# Designing an antibody against a WYL domain-containing protein

An arginine on a strand of the target pairs with two acidic side chains of the starting antibody at once. It belongs to an arginine-rich site, which also has a hydrophobic patch, on a WYL domain-containing protein from Bacillales.

The target sequence, possibly one domain of the protein: MIRQLEHYRRRGCRVEVIYLDRHGRFSQREVVILSIRGGRVRVYCYAKDGIRELIAENILAIMPAKGIAS

The starting antibody Fv: VH: EVQLVESGGGLVQPGGSLRLSCVASGLTLSNYGMSWVRQAPGKGLEWVSAISGRRGRTYYSDSVKGRFTISRDSSMNTLYLQMDSLRVEDTAVYFCARDPAYEIISALILTGNFDYWGQGTLVTVSS VL: QSVVTQPPSVSAAPGQKVTISCSGGSFIDEESVVSWYQQLPGTAPKLLIYDNDERPSGIPDRFSGSKSGTSATLDITGLQTGDEADYYCGTKDDDRKVGVFGGGTKLTVL

A model of the two together, with the target as the first chain:
Amino acid sequence: MIRQLEHYRRRGCRVEVIYLDRHGRFSQREVVILSIRGGRVRVYCYAKDGIRELIAENILAIMPAKGIAS
Amino acid sequence: EVQLVESGGGLVQPGGSLRLSCVASGLTLSNYGMSWVRQAPGKGLEWVSAISGRRGRTYYSDSVKGRFTISRDSSMNTLYLQMDSLRVEDTAVYFCARDPAYEIISALILTGNFDYWGQGTLVTVSS
Amino acid sequence: QSVVTQPPSVSAAPGQKVTISCSGGSFIDEESVVSWYQQLPGTAPKLLIYDNDERPSGIPDRFSGSKSGTSATLDITGLQTGDEADYYCGTKDDDRKVGVFGGGTKLTVL
């Protein structure tokens, strides 16, 4: 997972992540990965219009955002 | 060297107006988010207003919304705070502060991390 | 109440450690990032810590930040008399998209 996160961080593209929160709930989030440090991932979250810190181990899936051609 | 220098403070009666300026040197203001933060005598810091880029959005605390207007002039590299309908409660030192911001899809996204501050300008609202 | 809470004051002797807490109902959750500022008497605030635990260049490592759950902490070790100041935490206000500050903590070095 860390290599995928770094790949998308370097590209700076809009991605979708599946995230497991502290309550054990899944969420799908559209984000841009800003930085990765010590298992922590700073993202810009489109839904919040703000910067959030996610736990890398709780990012269960990452894929390009819908509508992005590769 | 990066410097932010505020001016335009002074004594004003309630209901009056003032325009604060913050002249930047060593940086281009439009590349960053900028904020006004105030501190009443003997009190803590209070965020007042922010602007998030050349086409950026403006934001205001509830206490000043509708009375204060943040703006900037890129040619003068200067940030402004137009303060209208001033109240005694607006008495404070007003600081301008830089937000390093992230550039995302040609938009500046505010971080809320104020990494450079001016030395402030005092606004006193008193009869 | 949706406020960012800090203890109003802390004190310790030179060479000791202090811990200043920052918590804020709806403003600080597990995903929030918190910054810390030092304001020496009669001066502008200065950024000490950003993104929970990062130090800007020029800030000595005796200042450190951490965050656990909904609480952030500034630790200052090896206290010096020059550390006597007001300390503020800050975070992003989800509704306003800019900073919100804690009430401040006055550090006295005895």
């Amino acid at each position: 997972m860390i290599r995928q996160l770094e790949h998308y961080r370097r590209r700076g593209c809009r991605v979708e992540v599946i995230y497991l929160d502290r309550h054990g709930r899944f969420s799908q989030r559209e984000v841009v990965i800003l930085s990765i440090r010590g298992g922590r991932v700073r993202v810009y979250c489109y839904a919040k219009d703000g910067i959030r810190e996610l736990i890398a181990e709780n990012i269960l899936a990452i894929m390009p955002a819908k509508g992005i051609a590769s | 060297e990066v410097q932010l220098v505020e001016s335009g403070g002074g004594l004003v009666q309630p209901g009056g107006s003032l325009r604060l300026s913050c002249v930047a040197s060593g940086l281009t203001l439009s590349n960053y988010g900028m904020s006004w933060v105030r501190q009443a005598p003997g009190k803590g810091l209070e965020w007042v207003s922010a602007i998030s880029g050349r086409r950026g959005r403006t934001y205001y605390s509830d206490s000043v919304k509708g009375r204060f207007t943040i703006s900037r002039d890129s040619s003068m590299n200067t940030l402004y705070l137009q303060m209208d309908s001033l109240r005694v409660e607006d008495t404070a030192v007003y600081f301008c502060a830089r937000d390093p911001a992230y550039e995302i899809i040609s938009a500046l996204i505010l971080t809320g991390n104020f990494d450079y501050w001016g030395q402030g300008t005092l606004v006193t609202v008193s009869s | 109440q949706s406020v960012v809470t800090q203890p109003p004051s802390v004190s310790a002797a030179p060479g000791q450690k202090v811990t200043i807490s920052c918590s804020g109902g709806s403003f600080i959750d597990e995903e929030s990032v918190v910054s810390w500022y030092q304001q020496l008497p009669g001066t502008a605030p200065k950024l000490l810590i950003y993104d929970n635990d990062e130090r800007p260049s020029g800030i000595p490592d005796r200042f450190s930040g951490s965050k656990s759950g909904t609480s952030a902490t500034l630790d200052i070790t090896g206290l010096q008399t020059g550390d006597e100041a007001d300390y503020y935490c800050g975070t992003k206000d989800d509704d306003r998209k800019v900073g919100v500050f804690g009430g401040g903590t006055k550090l006295t070095v005895l």

All structures and binding effects here come from computer prediction, not laboratory measurement. Residues are numbered sequentially along each chain. Each mutant is compared with the parent sequence, meaning the best design so far.

## 1. Heavy-chain T111I and light-chain V33I

Heavy-chain T111 in CDR-H3 rests on target I51, while light-chain V33 in CDR-L1 grazes target R42 and E53. Is T111I/V33I likely to reinforce the interaction?

No, it likely undermines it, and the parent sequence stays. Both new isoleucines lie against target I51. They may crowd it, though neither can be blamed individually.

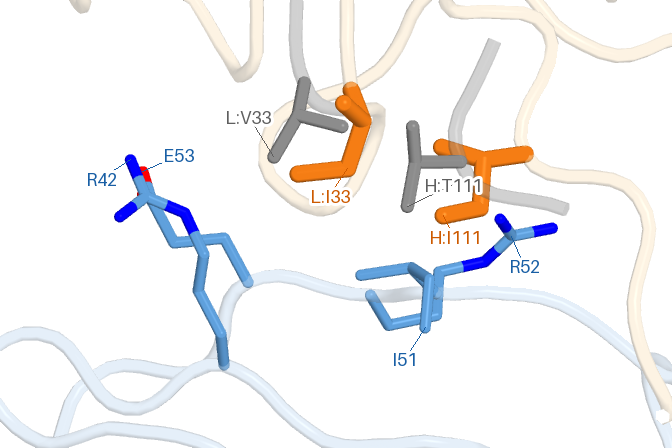
Light-chain V33I and heavy-chain T111I near target R42, I51, R52 and E53, with old side chains gray, new ones orange and target residues blue. Throughout, dashed lines are the polar contacts of just the one model drawn; some don't hold up in repeat predictions, and the text doesn't count them.

## 2. Light-chain E30D/D94Y

Light-chain E30 lies against target R22 and forms a salt bridge with it. Light-chain D94 in CDR-L3 only brushes target K48 and R52. Could E30D/D94Y boost affinity?

Yes, it likely does, and this mutant becomes the parent sequence. Light-chain D30 still touches R22 but loses the salt bridge. Light-chain Y94 spreads across target K48, G50, I51 and R52 and hydrogen-bonds to the I51 backbone. A ring suits the long hydrocarbon stems of lysine and arginine, which could explain the gain, although the two mutations are not separated.

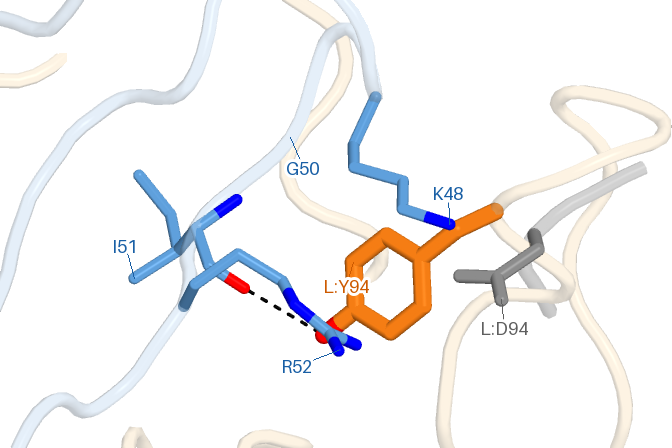
Light-chain D94Y with target K48, G50, I51 and R52.

## 3. Heavy-chain Y102N/L110D

In CDR-H3, heavy-chain Y102 covers target L34 and I51, and heavy-chain L110 skims target D49. What net effect on binding is predicted for Y102N/L110D?

Essentially none, so the parent sequence stays. Heavy-chain N102 hardly reaches L34, and heavy-chain D110 puts a negative charge near D49. Both look unfavorable, and the contacts do not explain why they are tolerated.

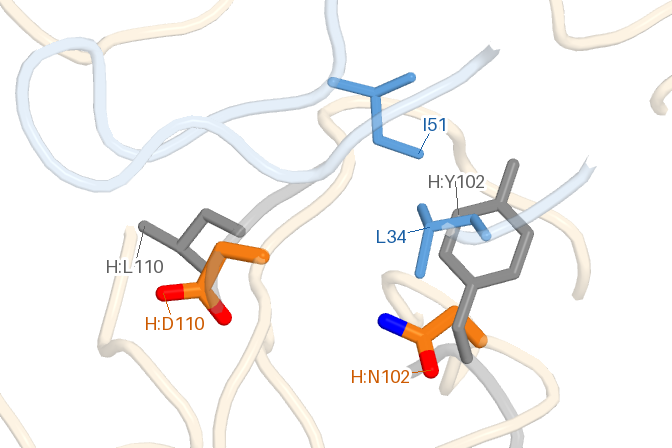
Heavy-chain Y102N/L110D with target L34 and I51.

## 4. Light-chain D53W

Light-chain D53 in CDR-L2 forms salt bridges with target R37 and R42. Is it true that D53W and the parent sequence are predicted to bind about equally?

It is true, and the mutation is not kept. The tryptophan lies against both arginines. Aromatic rings interact well with guanidinium groups, so this contact may offset the lost charge pairing.

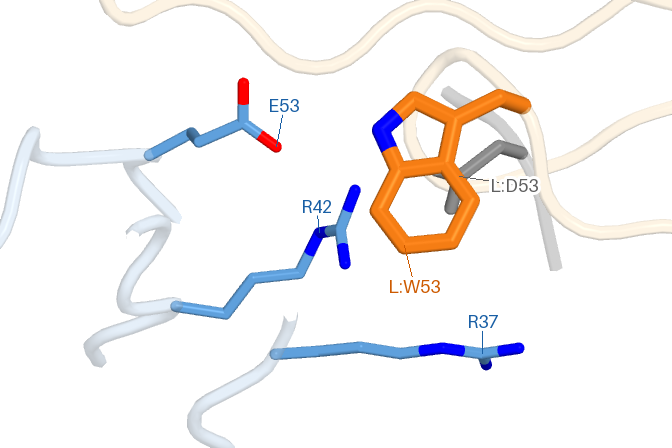
Light-chain D53W with target R37, R42 and E53.

## 5. Light-chain N52V/Y94W

Light-chain N52 in CDR-L2 hydrogen-bonds to target E53, and light-chain Y94 spans target K48, G50, I51 and R52. Is N52V/Y94W expected to be the better binder?

No, it is predicted to be poorer and is dropped. Light-chain V52 only grazes target R40 and E53. Light-chain W94 keeps K48 and R52 but loses G50, I51 and the backbone hydrogen bond. Each mutation removes a hydrogen bond, so either may contribute.

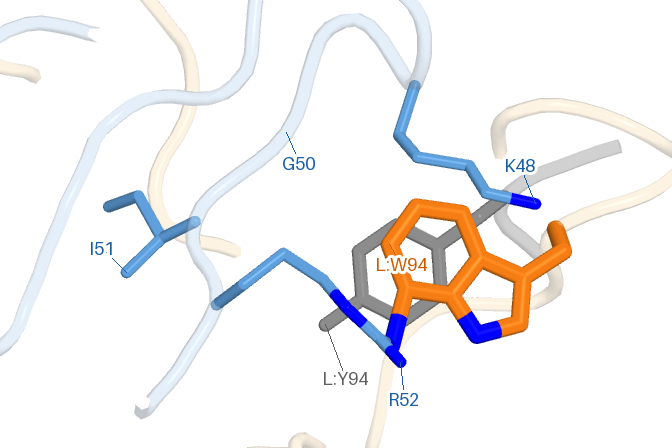
Light-chain Y94W with target K48, G50, I51 and R52.

## 6. Light-chain D29G/D30R

In CDR-L1, light-chain D29 pairs with target R52, and light-chain D30 touches target R22. What is the expected outcome of D29G/D30R?

Binding is probably unchanged, and the parent sequence stays. The glycine makes no lasting contact, while the arginine lies against R22 despite their like charges. Light-chain Y94 slips off target I51, and heavy-chain Y59 gains a hydrogen bond to target D49. That bond may compensate, or these two acids may matter little.

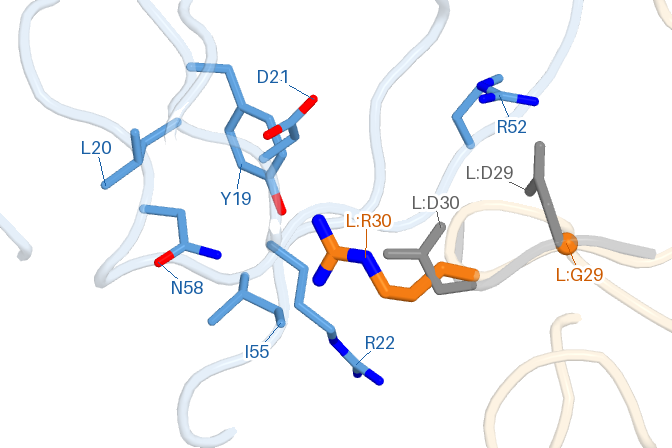
Light-chain D29G/D30R with target residues including Y19, D21, R22 and R52.

## 7. Light-chain S32N

Light-chain S32 in CDR-L1 just reaches target R52. Is S32N likely to strengthen the interaction?

No, it likely leaves it as is, and serine stays. Asparagine makes the same marginal contact, although light-chain Y94 comes off target I51. A somewhat larger neutral side chain seems acceptable here.

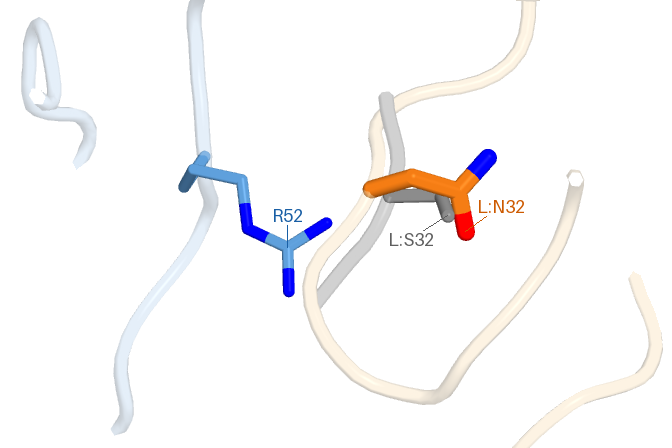
Light-chain S32N with target R52.

## 8. Light-chain D53E

Light-chain D53 bridges target R37 and R42. Could the longer acid of D53E boost affinity?

No, binding likely stays level, and aspartate remains. The glutamate pairs with target R40 and R42 but also approaches the negative charge of target E53. The arginine cluster apparently offers interchangeable partners.

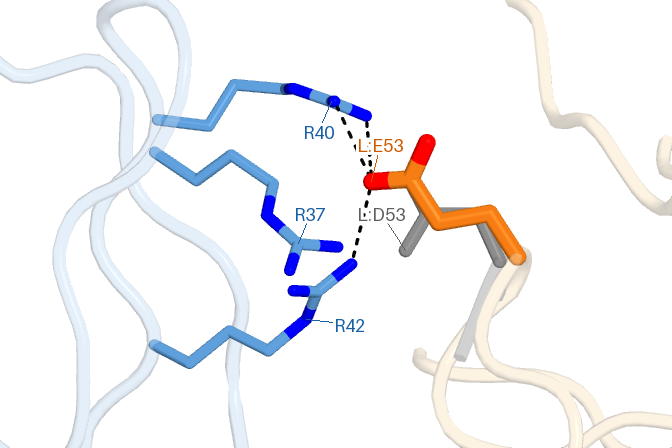
Light-chain D53E with target R37, R40 and R42.

## 9. Light-chain S32R

Light-chain S32 sits at the fringe of target R52. What net effect is predicted for S32R?

A large loss in binding is predicted, and the mutant is discarded. The new arginine brings positive charge close to R52. Light-chain K92 gains a salt bridge to target D49, and light-chain Y94 loses target I51. Since S32N loses that same contact without penalty, repulsion, perhaps with added bulk, is the likelier cause.

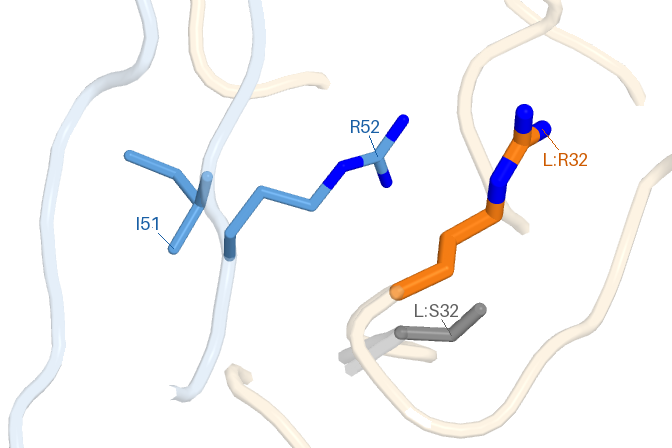
Light-chain S32R with target I51 and R52.

## 10. Light-chain N52D/K92N

Light-chain N52 hydrogen-bonds to target E53, and light-chain K92 in CDR-L3 to the backbone of target D49. Is it true that N52D/K92N is predicted to match the parent sequence?

It is false: predicted binding is worse, and neither mutation is kept. Light-chain D52 pairs with target R42 but sits near the like-charged E53, while light-chain N92 has no stable partner. Light-chain V33 gains contact with R42, and light-chain E31 leaves target L54. Repulsion or the lost backbone bond could outweigh the new salt bridge.

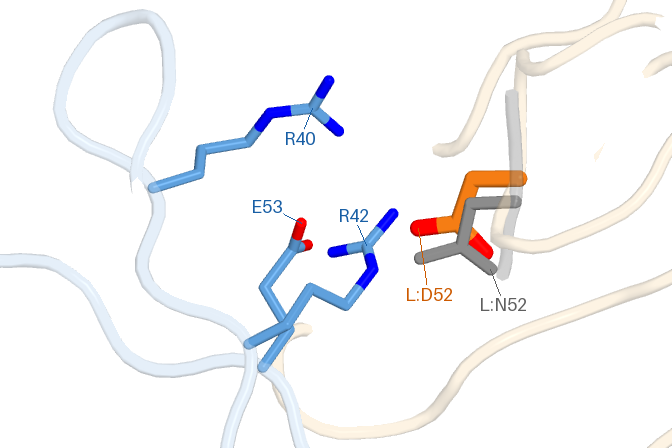
Light-chain N52D with target R40, R42 and E53.

## 11. Light-chain D30W/V33F

Light-chain D30 touches target R22, and in this parent sequence light-chain V33 rests on target I51. Is D30W/V33F expected to be the better binder?

No, the two are predicted to be on par, so the parent sequence stays. The tryptophan lies on R22, and the phenylalanine reaches target R42, I51, R52 and E53. Light-chain E31 adds contact with target E53, but light-chain N52 loses its hydrogen bond there. Gains and losses may cancel.

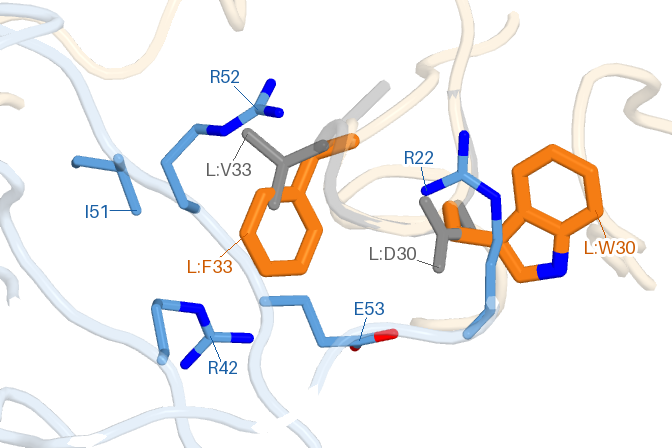
Light-chain D30W/V33F with target R22, R42, I51, R52 and E53.

## 12. Light-chain D30Y/Y94T

Light-chain D30 meets target R22, while light-chain Y94 covers target K48, G50, I51 and R52. What is the expected outcome of D30Y/Y94T?

Binding is probably diminished, and the mutant is dropped. Light-chain Y30 keeps the R22 contact and heavy-chain I104 picks up target G12, but light-chain T94 retains only K48. Light-chain position 30 has accepted varied side chains, so the missing ring at 94 is the likelier cause.

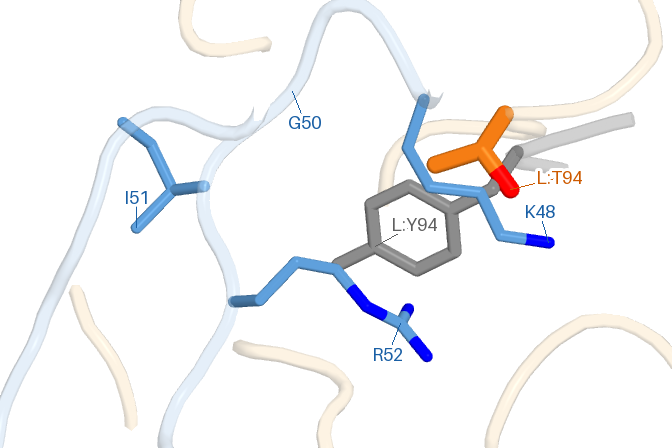
Light-chain Y94T with target K48, G50, I51 and R52.

## 13. Heavy-chain I104L and light-chain Y94D

Heavy-chain I104 in CDR-H3 lies on target V32 and L34. Light-chain Y94 spans its four target residues and bonds to the I51 backbone. Is I104L/Y94D likely to reinforce the interaction?

No, it likely weakens it, and the parent sequence stays. The leucine keeps V32 and trades L34 for target Y44. The restored aspartate touches target K48 and pairs with target R52. Every mutant that replaces this tyrosine fares worse, suggesting that a salt bridge cannot substitute for its fit, though each carries a second mutation.

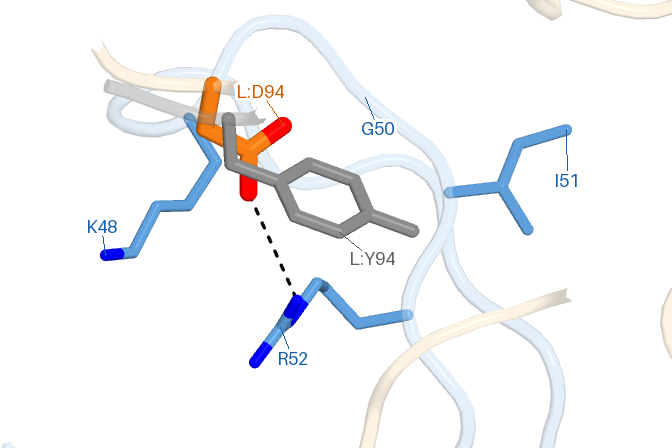
Light-chain Y94D with target K48, G50, I51 and R52.

## 14. Heavy-chain I105L/L110Q

In CDR-H3, heavy-chain I105 leans on target Y44, and heavy-chain L110 brushes target D49. Could I105L/L110Q boost affinity?

No, binding likely stays level, and neither is kept. Heavy-chain L105 only skims target G12, R14, V32 and Y46, the glutamine has no lasting partner, and light-chain Y94 loses target I51. These two heavy-chain side chains seem to contribute little.

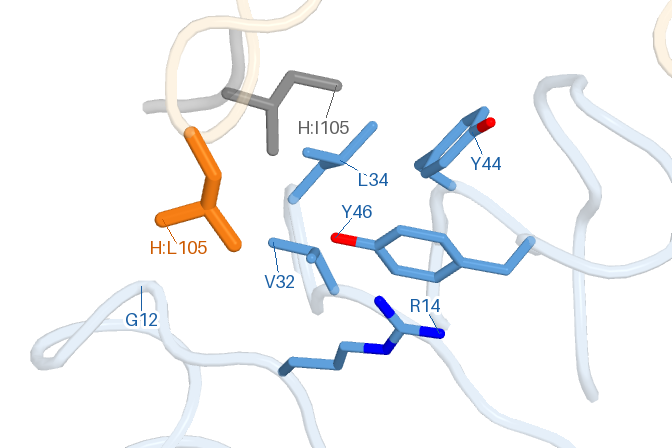
Heavy-chain I105L with target G12, R14, V32, L34, Y44 and Y46.

## 15. Heavy-chain I104T

Heavy-chain I104 sits against target V32 and L34. What net effect is predicted for I104T?

A net gain in binding is predicted, and this mutant becomes the parent sequence. The threonine only grazes target G12, V32 and L34, so its own contacts do not explain the gain. Elsewhere, heavy-chain Y59 settles on target D49 with a hydrogen bond, and light-chain E54 lies closer against target R37. The smaller side chain may let the whole antibody seat better.

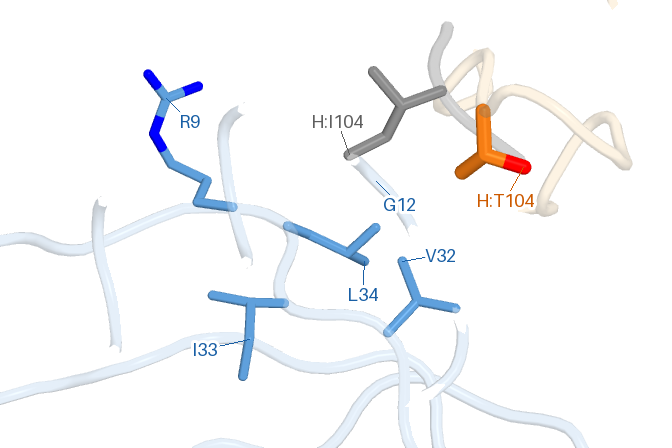
Heavy-chain I104T with target R9, G12, V32, I33 and L34.

## 16. Light-chain V33A

Light-chain V33 rests on target I51. Is it true that V33A and the parent sequence are predicted to bind about equally?

It is false: predicted binding is worse, and valine stays. Alanine still touches I51, and heavy-chain I105 gains contact with target Y44, but heavy-chain R57 and Y59 both let go of target D49. Valine may help set the docking angle. Size alone gives no rule, since the isoleucine mutant is worse and the phenylalanine mutant level, each with a second mutation.

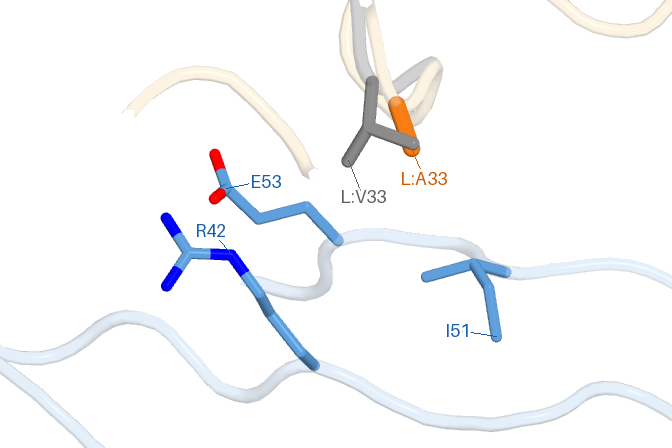
Light-chain V33A with target R42, I51 and E53.

## What this target wants from a binder

The best design combines light-chain E30D/D94Y with heavy-chain I104T. It is predicted to bind far better than the start, with moderate confidence in the modelled interface.

Its sequence: VH: EVQLVESGGGLVQPGGSLRLSCVASGLTLSNYGMSWVRQAPGKGLEWVSAISGRRGRTYYSDSVKGRFTISRDSSMNTLYLQMDSLRVEDTAVYFCARDPAYETISALILTGNFDYWGQGTLVTVSS VL: QSVVTQPPSVSAAPGQKVTISCSGGSFIDDESVVSWYQQLPGTAPKLLIYDNDERPSGIPDRFSGSKSGTSATLDITGLQTGDEADYYCGTKDYDRKVGVFGGGTKLTVL

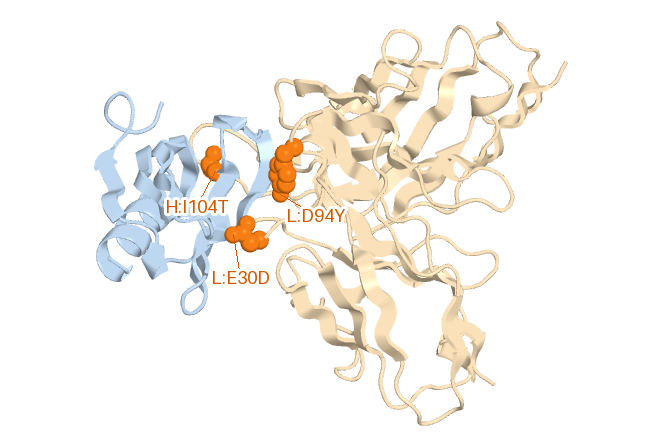
The final complex, with the target pale blue, the antibody pale orange and side chains that differ from the start as orange spheres.

The predictions favor tyrosine at light-chain 94, covering target K48, G50, I51 and R52 and bonding to the backbone. They also favor valine at light-chain 33 beside target I51, and threonine over isoleucine at heavy-chain 104 near target V32 and L34.

Acidic light-chain residues meet the target's arginines: E31 pairs with R29 and R52, D51 with R42, and E54 with R37. Target D49 is held by heavy-chain R57 and Y59 and light-chain K92 and K97. Of these, only K92 is mutated, so their importance is mostly inferred from the structures.

Light-chain 30 and 53 and heavy-chain 110 appear tolerant, and extra contact alone does not ensure better predicted binding. The predictions most clearly disfavor arginine at light-chain 32 beside target R52, where a small neutral residue fits. They also disfavor alanine at light-chain 33 and, less certainly, replacing light-chain N52, K92 or Y94.